# Mutations at the interface of a minibinder and an Aerococcaceae iron chaperone

The binder covered a surface of an Aerococcaceae iron chaperone where two tryptophans lay among strand, loop and helix residues, with charged and polar side chains around them. All structures and effects on binding came from the evaluation of computer-generated interfaces, not from measurement.

Target sequence: MQAYIQELQNPIQAQQLQQIYDLIQTEFPKLEYAVKWNQPMFLDHGTYIIGFSVSKHYVNVAPEIATMEHFAAEIQARQYATTKNYLKLGATDTVDLDLIRRMIAFNIEEKKDYQKFWR

Starting binder sequence (92 residues): MDLEEALRKLLELLEEYPGDDNAAQIAEIAKNNLRQVRRRIRRGGSSSLSIEQLKELEELLEVIREHIKSPDIKEQAAAVLEYVRDAIRERQ

Computed backbone of the complex, before any changes:
């Protein structure tokens, strides 16, 4: 993950991802890091927990649709841009680390007995 | 038909996929990755793909077949898989 961040051209996006990576290292050290199809992602017992991508204007946070729906009211209250699959962090957005922490914890619990890679 | 044309047809089907479930994320990942692969093939031919790139593509096509419910997408992904597996065998 650190190597992925160091290669990013946009320093704001690199800092946003650094905050998230520091959270994961500190509070979820058992998550397994992988890069699949040019996307960094974190796994628990071989299942997808959360992944990331960058576009020109956004860091995309992909916690799966079920988690986007579970936290939908809170995401809306914070006025993040979204798709059904992504929480989108723009250049002026503050990274809500508490929300991301809770998304990760929710997915770990929901998928603790899960056998497939995605829900 | 060759690998590049098979990829083009798969991309056309994925562009029309409605994306209303978790398979929508898989479709987005697939479209982005397959566009990159197709661009590389168009510049340097299918031999420009390394065995590691081919194995990563094979995995993605298997994920598409498992998670995307469209029969047309599953069928076209299987067709692309045949070309990819042949290319892997040729490099071994």
């Amino acid at each position: 993950m650190q190597a992925y961040i160091q290669e990013l051209q946009n320093p704001i996006q690199a800092q946003q991802l650094q905050q998230i990576y520091d959270l994961i290292q500190t509070e979820f050290p058992k998550l397994e890091y992988a890069v699949k199809w040019n996307q960094p992602m974190f796994l628990d017992h071989g299942t997808y927990i959360i992944g990331f991508s960058v576009s020109k204007h956004y860091v995309n946070v992909a916690p799966e649709i079920a988690t986007m729906e579970h936290f939908a009211a809170e995401i809306q209250a914070r006025q993040y841009a979204t798709t059904k699959n992504y929480l989108k962090l723009g250049a002026t957005d503050t990274v809500d680390l508490d929300l991301i922490r809770r998304m990760i914890a929710f997915n770990i619990e929901e998928k603790k007995d899960y056998q497939k890679f995605w829900r | 038909m060759d690998l590049e044309e098979a990829l083009r047809k798969l991309l056309e089907l994925l562009e029309e996929y409605p994306g209303d479930d978790n398979a929508a994320q898989i479709a987005e990942i697939a479209k982005n990755n397959l566009r990159q692969v197709r661009r590389r093939i168009r510049r340097g031919g299918s031999s420009s793909l390394s065995i590691e790139q081919l194995k990563e593509l094979e995995e993605l096509l298997e994920v598409i077949r498992e998670h995307i419910k469209s029969p047309d997408i599953k069928e076209q992904a299987a067709a692309v898989l045949e070309y990819v597996r042949d290319a892997i065998r040729e490099r071994q």

In the starting model, helices 2 and 3 of the binder lay against target Trp37 and Trp118, while the loop before helix 2 reached target Ile65 and Arg119. Each variant was made from, and compared with, the best design so far, called the template. All mutations were in the binder.

## 1. L60Y

L60Y underperformed the template in silico. Leu60, in helix 3, had packed against target Trp37, whereas the tyrosine variant could not be placed reliably on the target. The larger ring may not have fitted the space beside the tryptophan.

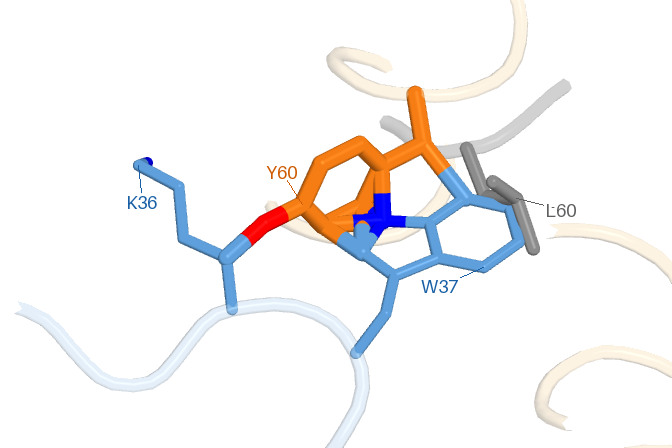
L60Y near target Lys36 and Trp37, with the old side chain gray, the new one orange and target residues blue. Each close-up shows one of several predicted models, with close polar atoms joined by dashes; the text goes by what most predictions agree on, which may be fewer bonds.

## 2. E56Q/L60K

The helix 3 pair E56Q/L60K was predicted to be damaging. Both original residues had packed on target Trp37, and Glu56 had also hydrogen-bonded to it. The variant's binding mode was uncertain. A charged lysine plausibly suited this hydrophobic contact poorly, although the mutations were not separated here.

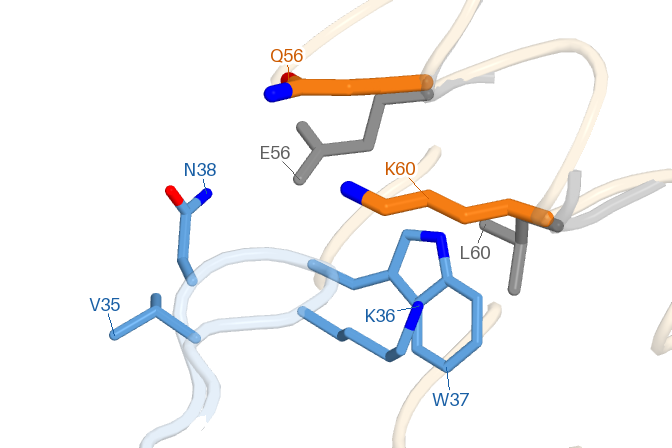
E56Q/L60K laid onto the earlier design's pose, with target Val35, Lys36, Trp37 and Asn38.

## 3. G19V/L60Y

G19V/L60Y was predicted to weaken binding. Loop residue Gly19 had only grazed target Lys84, while Leu60 had rested on target Trp37. Again no dependable pose emerged. Because L60Y alone had behaved similarly, the valine evidently offered no rescue, and its own effect remained unknown.

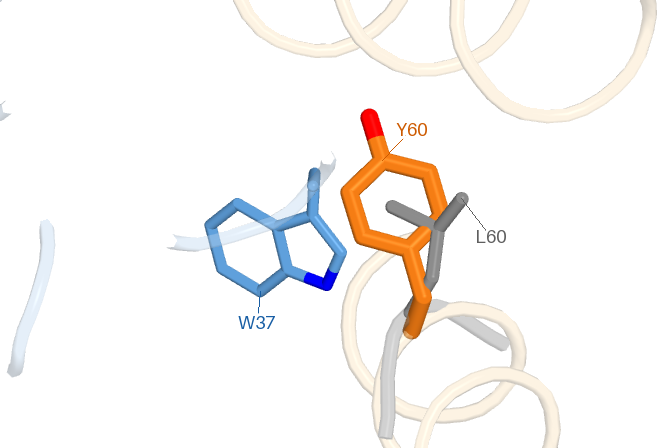
The L60Y mutation of this variant beside target Trp37.

## 4. E28D

E28D was predicted to be tolerated. In helix 2, the shorter aspartate hydrogen-bonded to target Tyr86, which the glutamate had scarcely reached. Binder Gln25 also gained packing on Tyr86, but binder Asn22 lost its packing on target Arg119. These changes brought no net benefit, and the template was kept.

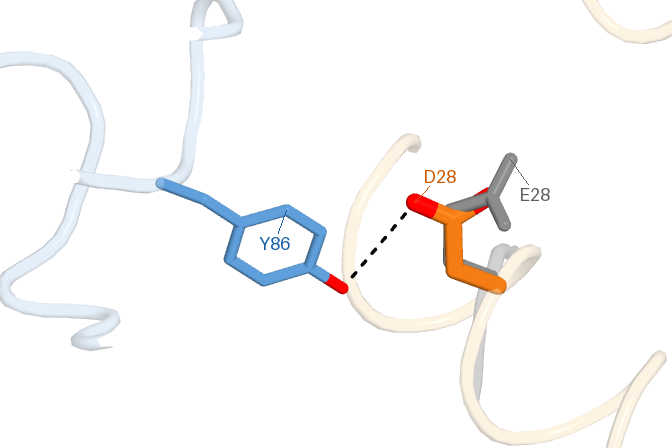
E28D beside target Tyr86.

## 5. V37I

V37I performed on a par with the template in silico. Neither side chain at this helix 2 position made lasting contact with the target, so the extra methylene had little to act on. A new hydrogen bond from binder Asn33 to the backbone of target Trp37 made no evident difference.

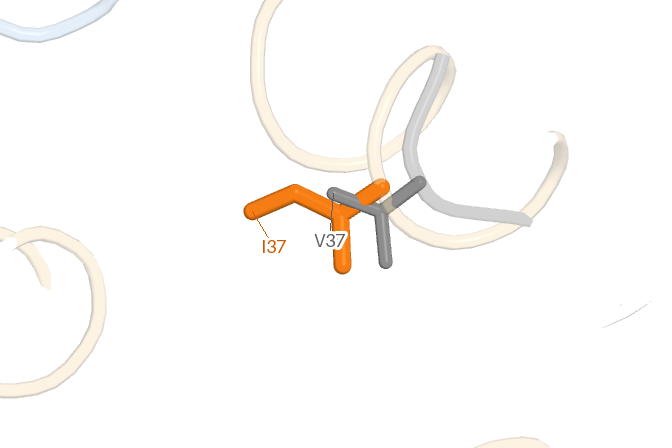
V37I, with no target residue close enough to be drawn.

## 6. E56Q/E82S

Predicted binding was essentially unchanged by E56Q/E82S. Gln56 kept a hydrogen bond to target Trp37 through its own backbone but lost the glutamate's other contacts there. Position 82, in helix 4, had no persistent target contact in either form. The charge at position 56 thus appeared dispensable, pointing to L60K as the likelier liability in variant 2.

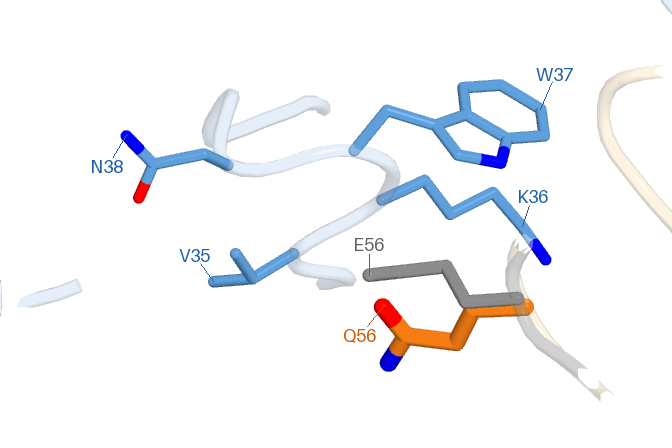
E56Q with target Val35, Lys36, Trp37 and Asn38.

## 7. N33Y

N33Y outperformed the template in silico by a wide margin. Both residues at this helix 2 position packed on target Trp37, but tyrosine offered a broad aromatic face in place of a small polar amide. Better coverage of the tryptophan was therefore a likely explanation. Binder Gln25 also gained packing on target Tyr86. This variant became the template.

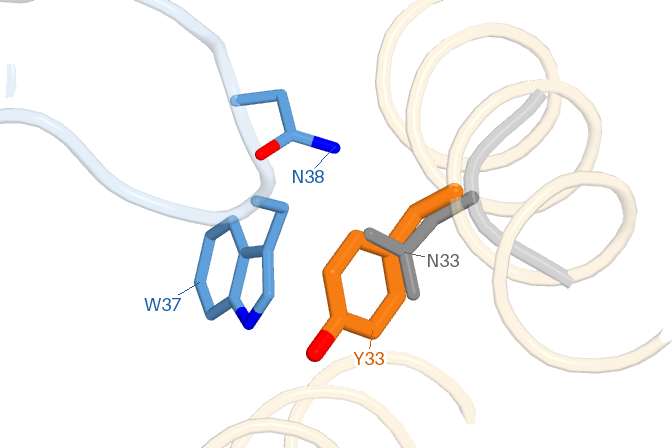
N33Y beside target Trp37 and Asn38.

## 8. D20E

D20E was predicted to be neutral. This loop position only brushed target Ile65 and Lys84 before and after the mutation. Lengthening the acidic side chain preserved its charge without establishing a firm contact.

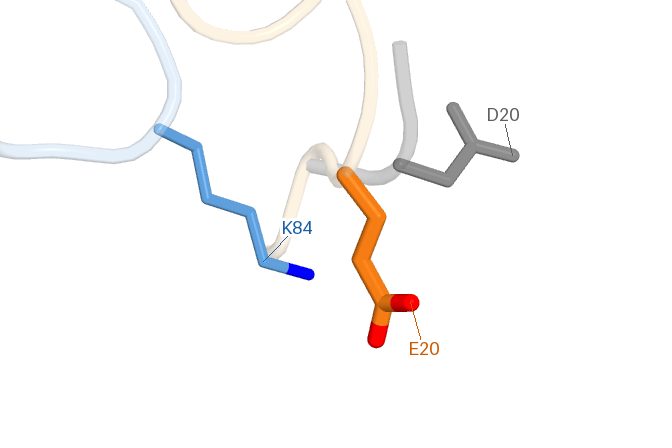
D20E near target Lys84.

## 9. D21F/N22W

The loop mutations D21F/N22W were predicted to weaken binding. Phe21 packed on target Ile65 and Ala66, where Asp21 had only skimmed Ile65 and Asn85. Trp22 packed on target Arg119 but gave up what Asn22 had provided in this template: packing on Ile65 and hydrogen bonds to Glu64 and the Ile65 backbone. Binder Gln25 also lost its packing on target Tyr86. Two bulky rings may have fitted poorly together, but neither was tested alone.

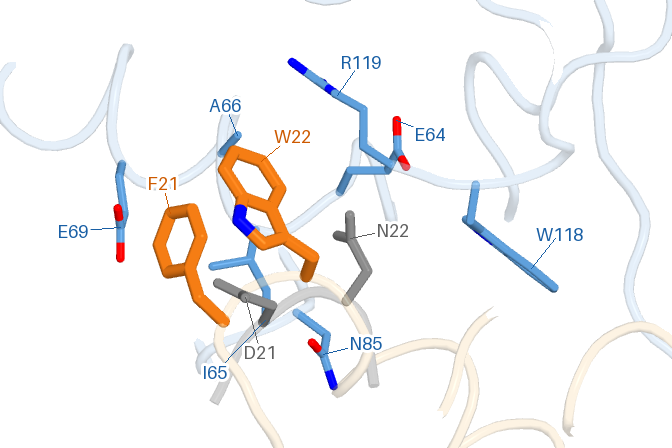
D21F/N22W with target residues including Glu64, Ile65, Ala66, Asn85 and Arg119.

## 10. A24S

With A24S, the design matched the template in silico. Serine at this helix 2 position hydrogen-bonded to target Asn85, which alanine had hardly contacted, while binder Gln25 lost its packing on target Tyr86. The gain and loss may have offset each other, and the mutation was not adopted at this stage.

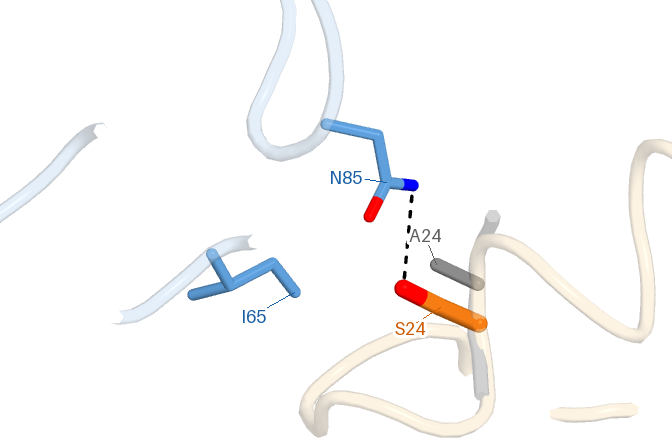
A24S near target Ile65 and Asn85.

## 11. L60I

L60I was predicted to be tolerated. Isoleucine packed on target Trp37 as leucine had. Set against the tyrosine and lysine variants, this suggested that position 60 suited a medium-sized aliphatic side chain, with either branching pattern. Leu60 was retained.

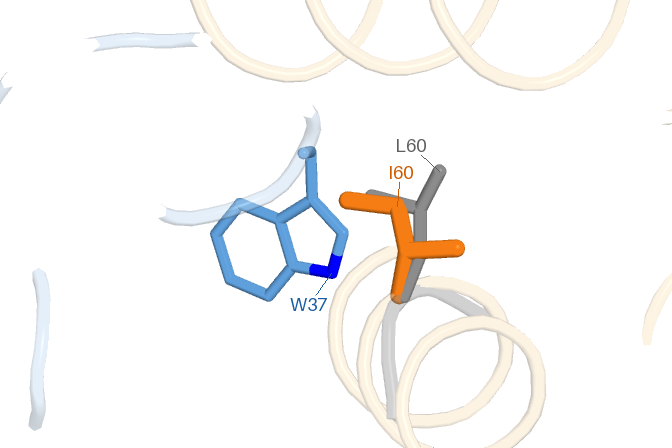
L60I beside target Trp37.

## 12. Y33Q/E56Y

Y33Q/E56Y was predicted to be severely damaging. Both positions lost their hold on target Trp37: Gln33 had no stable contact, and Tyr56 merely approached target Asn38, without the glutamate's hydrogen bonds or packing. Losses spread to the packing of binder Ile29 on Trp118 and binder Glu59 on Trp37, and to the hydrogen bond from binder Gln36 to Asn38, although binder Gln25 gained packing on Trp118. Removing the ring at position 33 probably contributed, given variant 7, but Tyr56 could have shared responsibility.

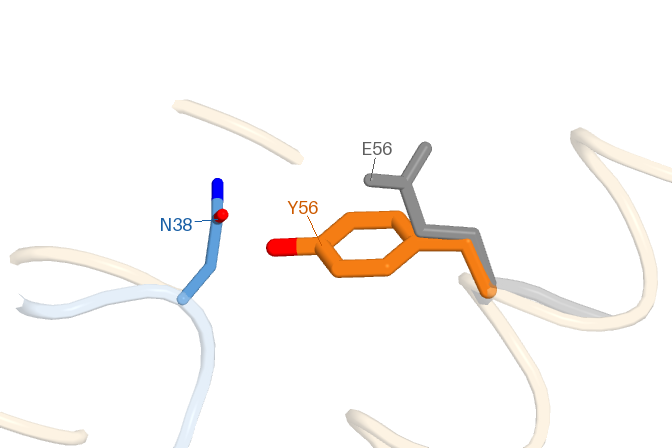
E56Y near target Asn38, with the old binder laid onto the new pose.

## 13. N22Y

N22Y neither outperformed nor underperformed the template in silico. The loop tyrosine packed on target Ile65 and Arg119, replacing the asparagine's hydrogen bonds to Glu64 and the Ile65 backbone. Binder Gln25 gained packing on target Trp118. Packing apparently compensated for the polar contacts, so an aromatic residue here was not inherently unfavorable.

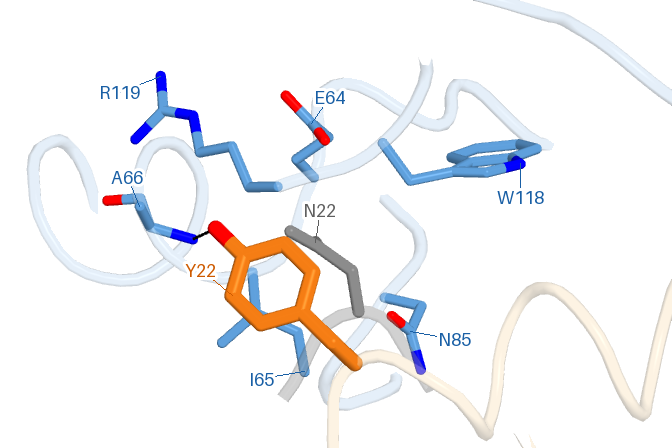
N22Y with target residues including Glu64, Ile65, Trp118 and Arg119.

## 14. Q25L

Q25L was predicted to strengthen binding. Gln25, in helix 2, had hydrogen-bonded to target Tyr48 and packed on Asn85 and Tyr86. Leucine instead packed on target Tyr48, Ala62, Glu64, Asn85 and Trp118, and the backbones of binder residues 24 and 25 hydrogen-bonded to Asn85. Filling this partly hydrophobic site seemed to outweigh losing the Tyr48 hydrogen bond and that between binder Asn22 and the target Ile65 backbone. The mutation joined N33Y in the template.

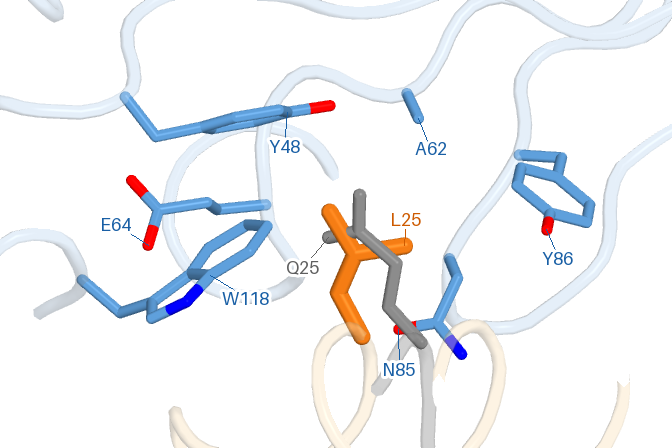
Q25L among target Tyr48, Ala62, Glu64, Asn85, Tyr86 and Trp118.

## 15. E59D

The predicted effect of E59D was negligible. Glu59, in helix 3, had formed a salt bridge with target Lys36 and packed on Trp37, whereas the shorter aspartate only grazed Trp37. The salt bridge therefore appeared to contribute little, as is common for solvent-exposed ion pairs.

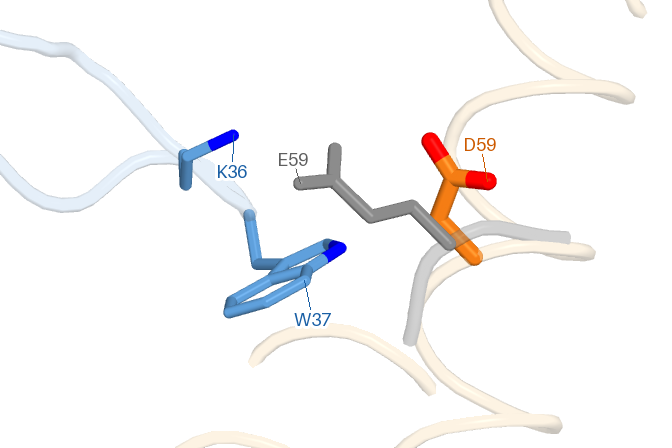
E59D near target Lys36 and Trp37.

## 16. A24S/I26S

In helix 2, A24S/I26S was predicted to be advantageous. Ser24 kept the backbone hydrogen bond to target Asn85, added one through its side chain and packed on Ile65. Ser26 still contacted target Trp118, as isoleucine had. Binder Glu28 gained a hydrogen bond to Asn85, while packing was lost between binder Val63 and target Trp37 and between binder His67 and target Lys116.

The smaller residue at position 26 may have let the helix settle toward Asn85. However, A24S had been neutral on an earlier template and I26S was never tested alone, so the gain could not be assigned to either. Both were carried forward.

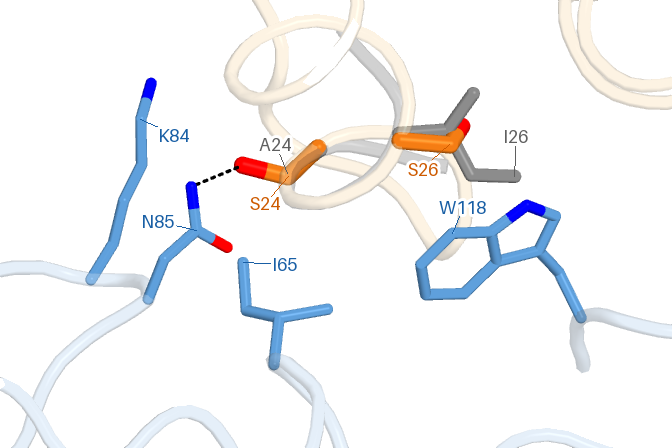
A24S/I26S with target Ile65, Lys84, Asn85 and Trp118.

## 17. N22Q

N22Q left predicted binding about the same. Asn22 had packed on target Arg119, while the longer glutamine lay only loosely near Ile65, Ala66 and Arg119. Binder His67 gained packing on Arg119, perhaps compensating, and the template was kept.

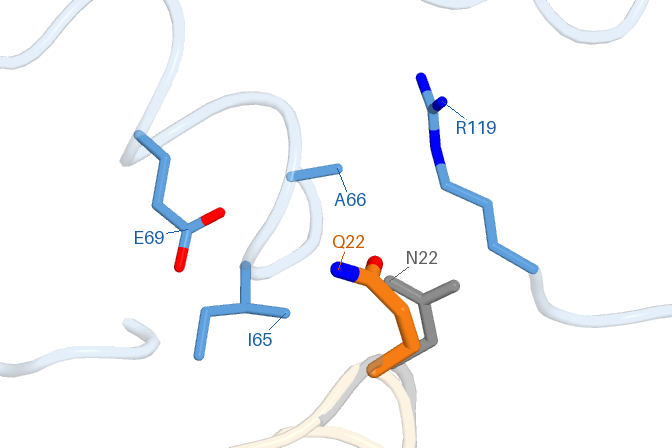
N22Q near target Ile65, Ala66, Glu69 and Arg119.

## Final design and target preferences

The best design was variant 16, carrying A24S/Q25L/I26S/N33Y. It far outperformed the starting binder in silico, and its interface was modelled with confidence.

Final binder sequence: MDLEEALRKLLELLEEYPGDDNASLSAEIAKNYLRQVRRRIRRGGSSSLSIEQLKELEELLEVIREHIKSPDIKEQAAAVLEYVRDAIRERQ

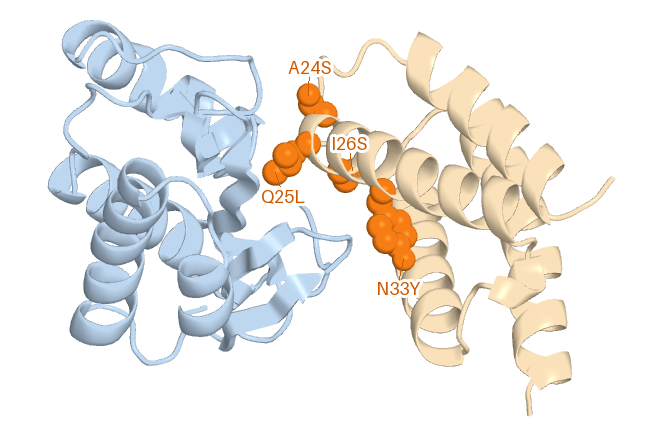
The final complex, with the target pale blue, the binder pale orange and side chains that differ from the start as orange spheres.

The predictions favored a binder that covered both target tryptophans. At target Trp37, they favored tyrosine at binder position 33 and leucine or isoleucine at 60, with glutamate or glutamine at 56 preserving a backbone hydrogen bond. Binder Ile29, which was never varied, spanned Trp37 and Trp118. Position 25 was better served by leucine than glutamine, reaching the site formed by target Tyr48, Ala62 and Trp118. Serines at binder positions 24 and 26 were favored as a pair, accompanied by hydrogen bonds to target Asn85.

The predictions argued against tyrosine and probably lysine at binder position 60, the Y33Q/E56Y combination, and paired bulky aromatics at 21 and 22. Conservative changes at binder positions 20, 22, 28, 37 and 59 mattered little. Overall, well-fitted hydrophobic packing was favored more clearly than any isolated hydrogen bond or salt bridge.